The target is a DUF4286 family protein from Halogeometricum borinquense.

Target sequence: MKPFDRYVYELTYNVDPEARDEYDAWLAETTAEWLALEQVRGIRSEHTVECAEHDVRLRFEFGSLSNWGAFVTADGTRRRLDQLRRMTDRLEVALWKPAAIPVGAVTVGAESSASE

Starting minibinder sequence: DSLKEFVEELLPEEKEDIEQAFSERGLKYALKFDEKRRSITLSITDDDGEERLSKTFRYKNYSNLLEALGFLFLMAANPDMDVEETLEKLANV

Folding the sequences together gives this model.
């Protein structure tokens, strides 16, 4: 395992206004359940400040692809994501892997612009 | 980072682990990219050459592709997984 091994599974979406209370309850309950899983290293929720295409970015951190695989294929995860789809619009996913940093290269913050 | 580029960069080290795990089960997998149709096809064949799975994922629906890749990594890490049950789940991604 590399010292900087961090895979990120990212969900981005717009929460339907009429589902806001249900979504807030879902988020609190579901992230507590997910953080109890050994395969999940961390969860972060971020909101866009401005007119972005998505209101929310929910990111899961994993130490390995097999941990991510165990997470994404679990029946409980599929059920919770199906619930999320019903409360949101334009739900999109992405999987990010650690960027390679050459030995002896400049140690600047990783270029973070993702392009799809 | 296009989806094709991401998947190709994801697989170099894990590809060997997945291929080894599949070979131990008498299976092979392949990913074929079609840039004109903006799609990726996952196929799985057995030692007899019989195609056990063929699914095509459009780039805009790549969440299903990511879930399918999740099953591949899970199979690679768990040699006791039931192959037939897993192939059925993959077919329904």
């Amino acid at each position: 395992m590399k010292p900087f091994d961090r895979y990120v599974y990212e969900l981005t979406y717009n929460v339907d206004p009429e589902a806001r209370d249900e979504y807030d309850a879902w988020l609190a309950e579901t992230t507590a359940e997910w953080l109890a899983l050994e395969q999940v290293r961390g969860i972060r929720s971020e909101h866009t400040v401005e007119c972005a295409e998505h209101d929310v970015r929910l990111r899961f951190e994993f130490g390995s692809l097999s941990n991510w695989g165990a997470f994404v294929t679990a029946d409980g995860t599929r059920r919770r994501l199906d619930q999320l789809r019903r409360m949101t619009d334009r739900l999109e996913v992405a999987l990010w892997k650690p960027a390679a940093i050459p030995v002896g290269a400049v140690t600047v913050g990783a270029e973070s612009s993702a392009s799809e | 980072d296009s989806l094709k580029e991401f998947v190709e960069e994801l697989l170099p080290e894990e590809k060997e682990d997945i291929e080894q795990a599949f070979s131990e089960r008498g299976l092979k997998y392949a990913l074929k990219f079609d840039e004109k149709r903006r799609s990726i096809t996952l196929s799985i064949t057995d030692d007899d050459g019989e195609e056990r799975l063929s699914k095509t994922f459009r780039y805009k629906n790549y969440s299903n592709l990511l879930e399918a890749l999740g099953f591949l990594f899970l199979m690679a890490a768990n040699p006791d997984m039931d192959v037939e049950e897993t192939l059925e789940k993959l077919a329904n991604v």

All structures and binding effects described here come from prediction rather than measurement.

When the binder's Glu13 is swapped to Asp and Leu74 to Ala, contact with the target is predicted to strengthen. Position 13 makes no steady contact with either side chain. In the binder's second helix, Leu74 rests against target Ala70, whereas the smaller Ala skims target Gly69, Ala70 and Thr73. Binder Lys89 also gains a salt bridge to target Asp75. A short side chain may let the helices settle together, though neither swap is tested alone. Both carry forward.

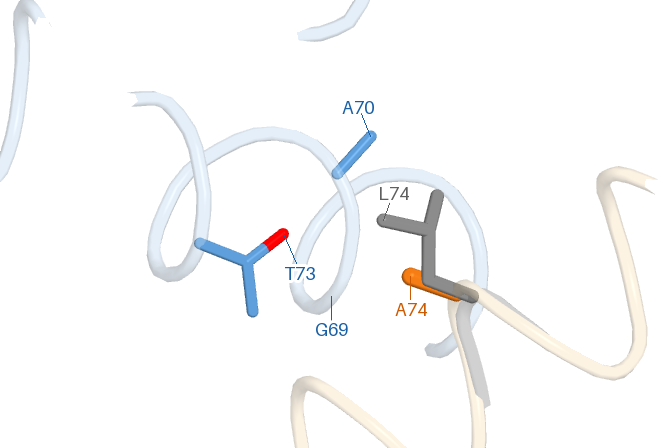
Leu74 to Ala, with the old side chain in gray, the new one in orange, and target Gly69, Ala70 and Thr73 in blue. These views use one predicted model apiece and draw its polar contacts as dashes; a bond that most other predictions lack is treated as absent in the text.

Against the target, swapping Gly70 to Tyr, Phe71 to Tyr and Ala77 to Asn makes for a far worse predicted binder. Gly70 lies close to target Trp68, Gly69, Val72 and Thr73, Phe71 leans on target Thr73, and Ala77 grazes target Ser66. The new design cannot be placed reliably. All three swaps add bulk to the second helix, so crowding is a plausible cause, and the best design so far stands.

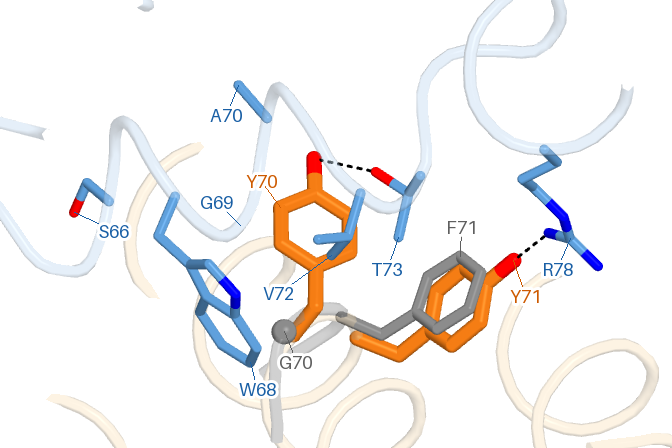
Gly70 to Tyr and Phe71 to Tyr, beside the target stretch from Ser66 to Arg78.

Under Glu14 to Ser, the computed affinity hardly moves. Glu14, in the binder's first helix, only brushes target Leu65 and Ser66, and Ser has no steady partner. Binder Tyr62 also loses touch with target Ala94. Position 14 appears to contribute little, and the swap is not kept.

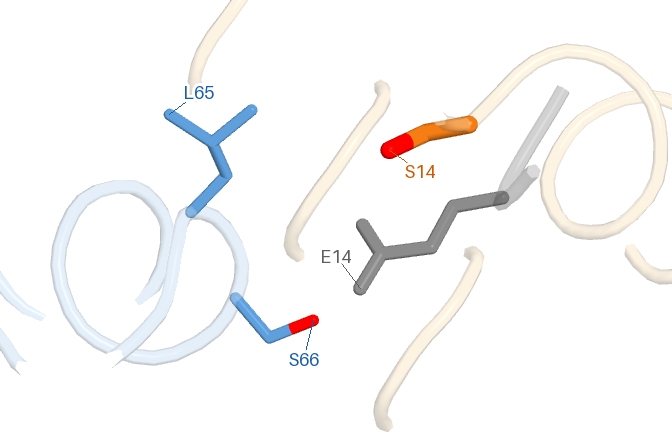
Glu14 to Ser, near target Leu65 and Ser66.

Were the binder to take on Tyr62 to Leu and Phe71 to Arg, the expected result would be a large loss of binding. The two rings meet target Ala94 and Thr73, respectively, and without them the binding arrangement is uncertain. Arg brings a flexible, charged chain to a site that held a flat, nonpolar ring, which may be costly, but Leu62 could share the blame. Both swaps are dropped.

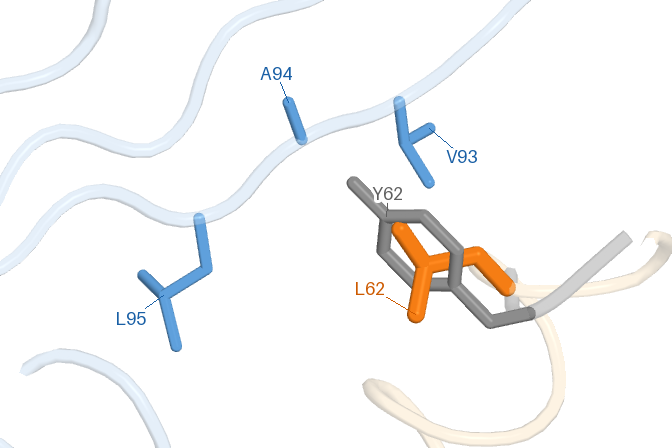
Tyr62 to Leu, laid onto the earlier design's pose beside target Val93, Ala94 and Leu95.

With Glu14 to Met, Ile40 to Val and Phe71 to Arg, modelled binding weakens sharply. Glu14 is at the fringe of the interface and Ile40, in a binder strand, has no steady target contact, leaving Phe71 against target Thr73 as the main contact at stake. Again no dependable complex emerges. Arg71 is common to this design and the previous one, making it the likeliest cause, and the design is set aside.

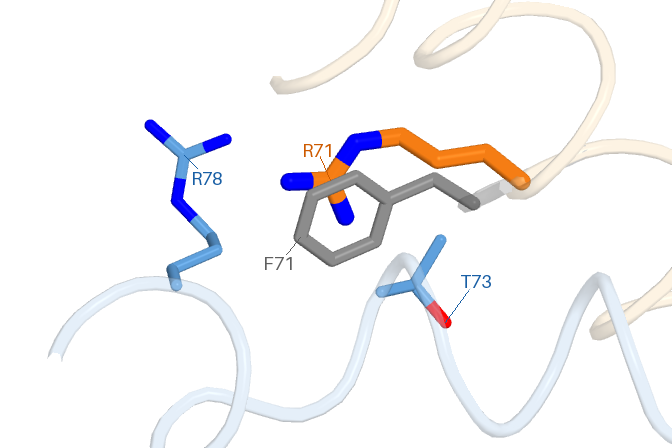
Phe71 to Arg, near target Thr73 and Arg78.

Swapping Leu66 to Tyr makes for a worse binder in the prediction. From the second helix, Leu66 reaches target Trp68 on a helix and target Ala94 and Leu95 on a strand. With Tyr, the binder's position becomes unclear. This lone swap suggests that the nonpolar site fits Leu better than a longer ring with a polar tip, so Leu stays.

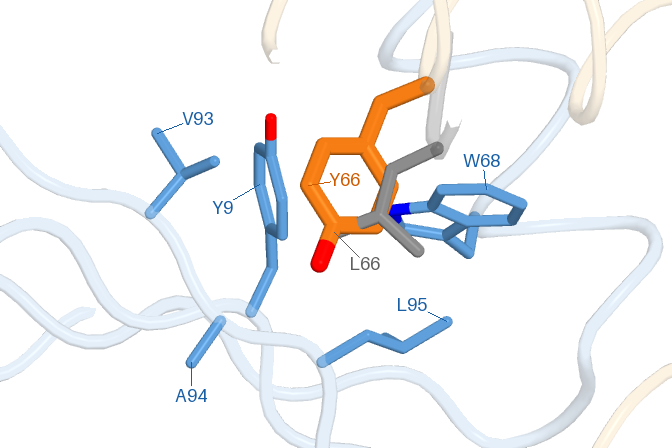
Leu66 to Tyr, among target Tyr9, Trp68, Val93, Ala94 and Leu95.

Under Phe6 to Asp and Leu66 to Val, predicted affinity moves steeply downward. Phe6, in the first helix, lightly touches target Leu95, which Leu66 also contacts. The design yields no trustworthy pose. Asp would put a charge beside a nonpolar patch, while Val is shorter than Leu and less suited to a helix. Either could matter, and neither is kept.

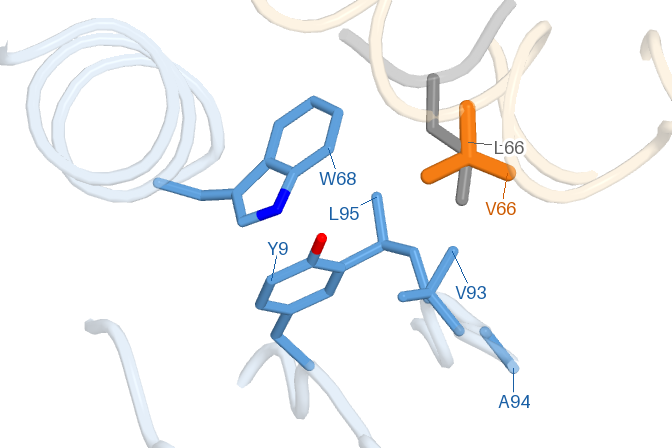
Leu66 to Val, among target Tyr9, Trp68, Val93, Ala94 and Leu95.

Were the binder to adopt Leu10 to Gly and Glu67 to Gln, the computed result would be a loss of binding. Leu10 sits against target Leu95, and Glu67 forms a salt bridge with target Arg78. The new contacts cannot be read with confidence. Gly removes a nonpolar side chain and may loosen the first helix, while Gln removes the charge. Their effects cannot be separated, and both are discarded.

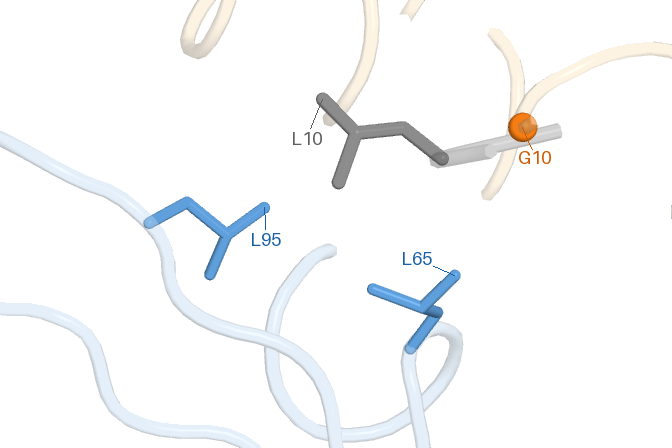
Leu10 to Gly, laid onto the earlier design's pose near target Leu65 and Leu95.

When Leu3 is swapped to Met and Glu67 to Leu, the prediction is that binding should strengthen. Position 3 has no steady target contact before or after. Position 67 gives up its salt bridge to target Arg78 and instead nestles against target Val72 and Thr73. Covering their methyl groups may be worth more than an ion pair that competes with water. This becomes the best design so far.

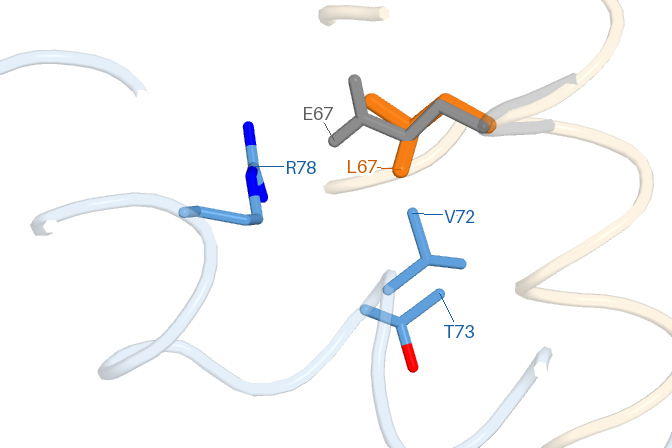
Glu67 to Leu, with target Val72, Thr73 and Arg78.

Together, Leu67 to Phe, Leu69 to Ile and Phe71 to Trp make for a much poorer modelled binder. Phe67 lies against target Arg78, abandoning the contacts of Leu with target Val72 and Thr73. Ile69 still meets target Trp68, and Trp71 still meets target Thr73. The larger rings may fit poorly, or the branched Ile may strain the helix, but no single cause is established. None of the swaps is retained.

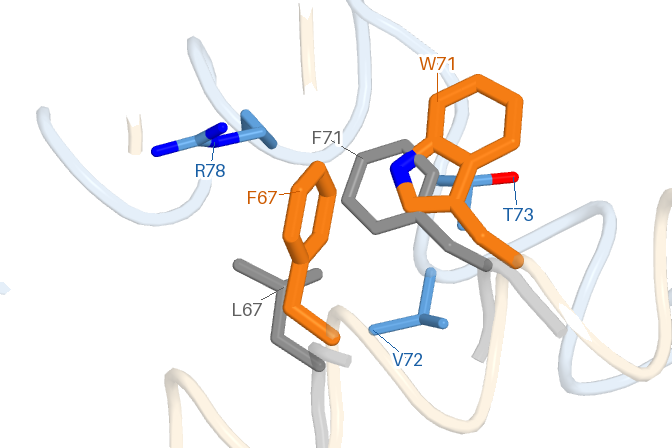
Leu67 to Phe and Phe71 to Trp, with target Val72, Thr73 and Arg78.

Under Asp13 to Ser, Leu66 to Ile and Phe71 to Met, expected affinity falls a long way. In the best design so far, Asp13 forms a salt bridge with target Lys97, Leu66 contacts target Trp68, Ala94 and Leu95, and Phe71 contacts target Thr73. The swaps remove a charge, shift a branch point and replace a ring, and no reliable placement remains. Shape may matter as much as nonpolar character, though the three effects are entangled. The design is dropped.

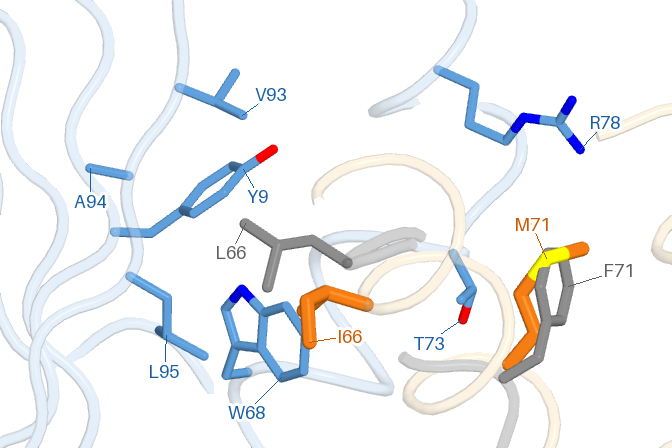
Leu66 to Ile and Phe71 to Met, laid onto the earlier design's pose near target Trp68, Thr73, Ala94 and Leu95.

Taking on Asp47 to Glu and Leu67 to Glu would bring a predicted loss of binding. Position 47, in a binder loop, has no steady target contact either way. Glu67 recovers the salt bridge to target Arg78 but forfeits the contacts with target Val72 and Thr73, while binder Ser63 gains one with target Val93. Because Met3 is still present, this reversal supports Leu67 as the source of the earlier gain. Neither swap is kept.

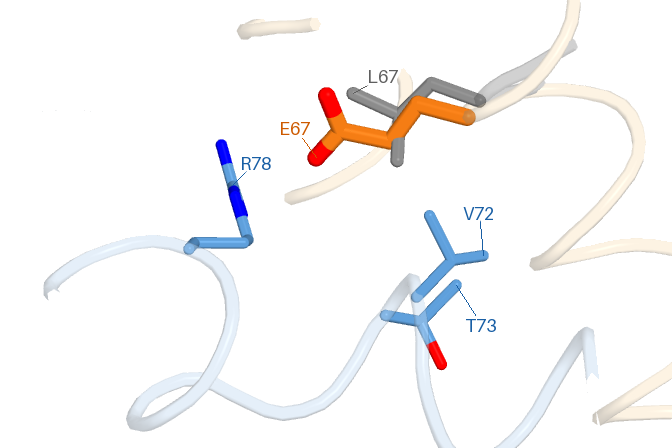
Leu67 to Glu, with target Val72, Thr73 and Arg78.

When Ser63 to Glu is applied, modelled contact with the target strengthens. Ser63, in the second helix, only just reaches target Val93. The longer Glu lays its carbon chain against that residue and forms a salt bridge with target Arg85. Here the ion pair comes with added nonpolar contact, which probably explains the benefit of this single swap. It joins the best design so far.

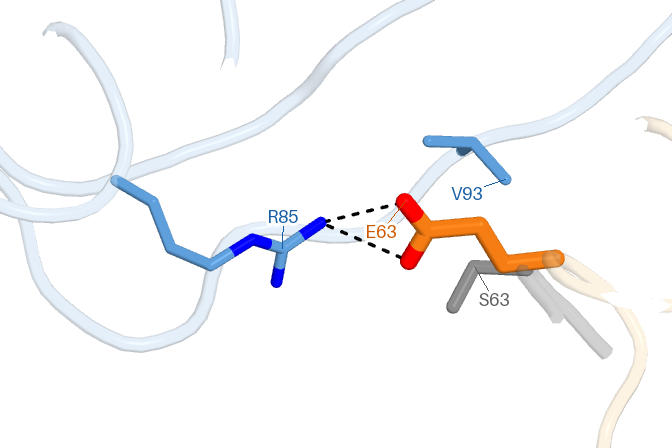
Ser63 to Glu, with target Arg85 and Val93.

Against the target, Phe57 to Leu, Tyr62 to Met and Ala77 to Gly make for a better computed binder. Position 57, in a binder strand, has no steady target contact in either form. Tyr62 touches target Val93 and Ala94 and hydrogen bonds to the backbone of target Leu95, whereas Met keeps only the Val93 contact. Gly77 touches target Ser66 more lightly than Ala does, and binder Leu69 loses its contact with target Trp68. These losses do not explain the gain. All three swaps carry forward.

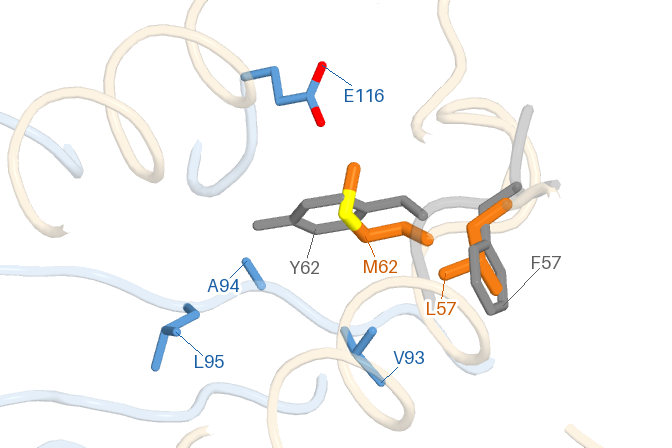
Tyr62 to Met and Phe57 to Leu, with target Val93, Ala94, Leu95 and Glu116.

Under Glu14 to Lys, Phe71 to Trp and Ala74 to Gln, predicted affinity drops markedly. Position 14 loses a faint contact with target Met1, and Trp71 stays against target Thr73. Gln74 keeps the contact of Ala with target Gly69, adds one with target Ala70 and hydrogen bonds to target Thr73. Yet binder Lys89 loses its salt bridge to target Asp75, even as binder Glu85 escapes an unfavorable approach to that same acid. Extra bulk at 71 and 74 may shift the binder enough to outweigh the new contacts. The swaps are discarded.

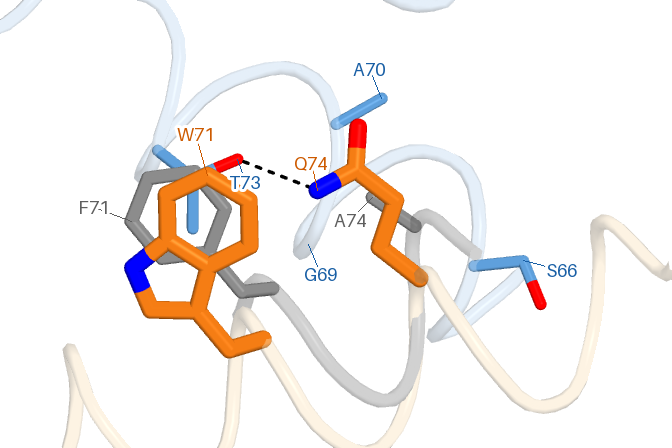
Ala74 to Gln and Phe71 to Trp, with target Ser66, Gly69, Ala70 and Thr73.

Were the binder to take on Gln20 to Ala and Phe71 to His, the expected result would be little change in binding. Position 20, in the first helix, makes no steady target contact, and His preserves the contact with target Thr73. Binder Phe6 loses touch with target Lys97, while binder Glu85 no longer sits near the like charge of target Asp75. A compact ring seems sufficient at 71, but the best design so far is unchanged.

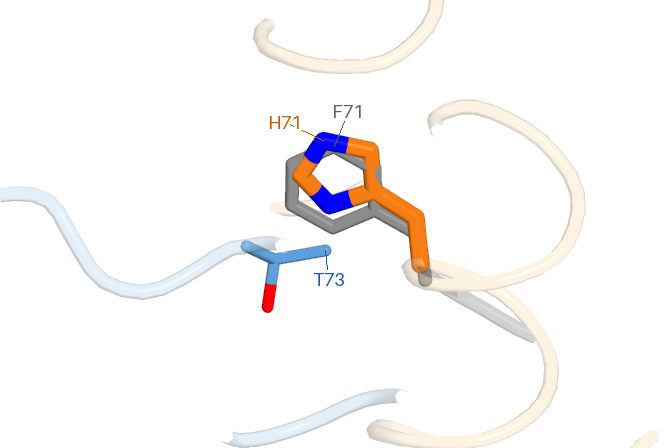
Phe71 to His, beside target Thr73.

When Ala30 to Glu, Met62 to Phe and Met81 to Ala are applied, predicted binding stays about the same. Binder positions 30, in a strand, and 81, in a loop, have no steady target contacts, and Phe62 meets target Val93 as Met does. Binder Glu9 trades its salt bridge with target Lys97 for a backbone hydrogen bond. Binder Leu10 gains contact with target Leu95, and binder Asp13 a hydrogen bond to target Tyr7, while binder Phe6 and Leu66 lose touch with target Lys97 and Ala94, respectively. These shifts may cancel, and the swaps are not kept.

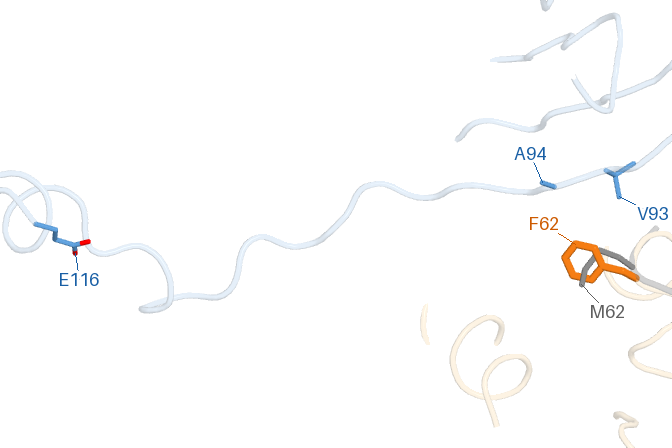
Met62 to Phe, with target Val93, Ala94 and Glu116.

The best design overall carries Leu3 to Met, Glu13 to Asp, Phe57 to Leu, Tyr62 to Met, Ser63 to Glu, Glu67 to Leu, Leu74 to Ala and Ala77 to Gly. It is predicted to bind far better than the starting design, with a confidently modelled interface.

Final sequence: DSMKEFVEELLPDEKEDIEQAFSERGLKYALKFDEKRRSITLSITDDDGEERLSKTLRYKNMENLLLALGFLFAMAGNPDMDVEETLEKLANV

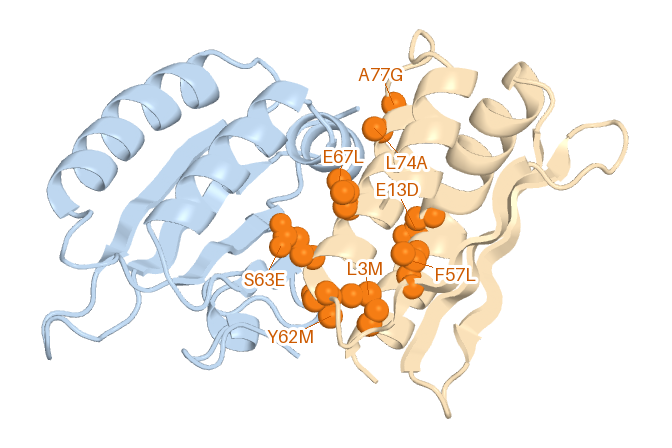
The whole final complex, with the target in pale blue, the binder in pale orange and side chains that differ from the start as orange spheres.

For this target, the predictions favor a largely nonpolar interface carried by the binder's second helix. Leu66 contacts target Trp68, Ala94 and Leu95, supported by binder Phe73 against target Leu65 and Trp68, and by Phe6 and Leu10 from the first helix. Met or Phe at binder position 62 covers target Val93. Beside target Thr73, the preference is for Leu at 67 and a compact ring, Phe or His, at 71. Small residues appear to suit binder positions 70, 74 and 77, which face the target's helix closely. Around this core, binder Glu63 pairs with target Arg85, binder Glu9 with target Lys97, and binder Lys89 with target Asp75, although binder Glu85 remains unfavorably near that acid.

The predictions argue against Tyr at 66 and against trading Leu67 for a salt bridge. They also caution against Val or Ile at 66, Arg, Trp, Tyr or Met at 71, and added bulk at 70, 74 or 77, though these appear only alongside other swaps.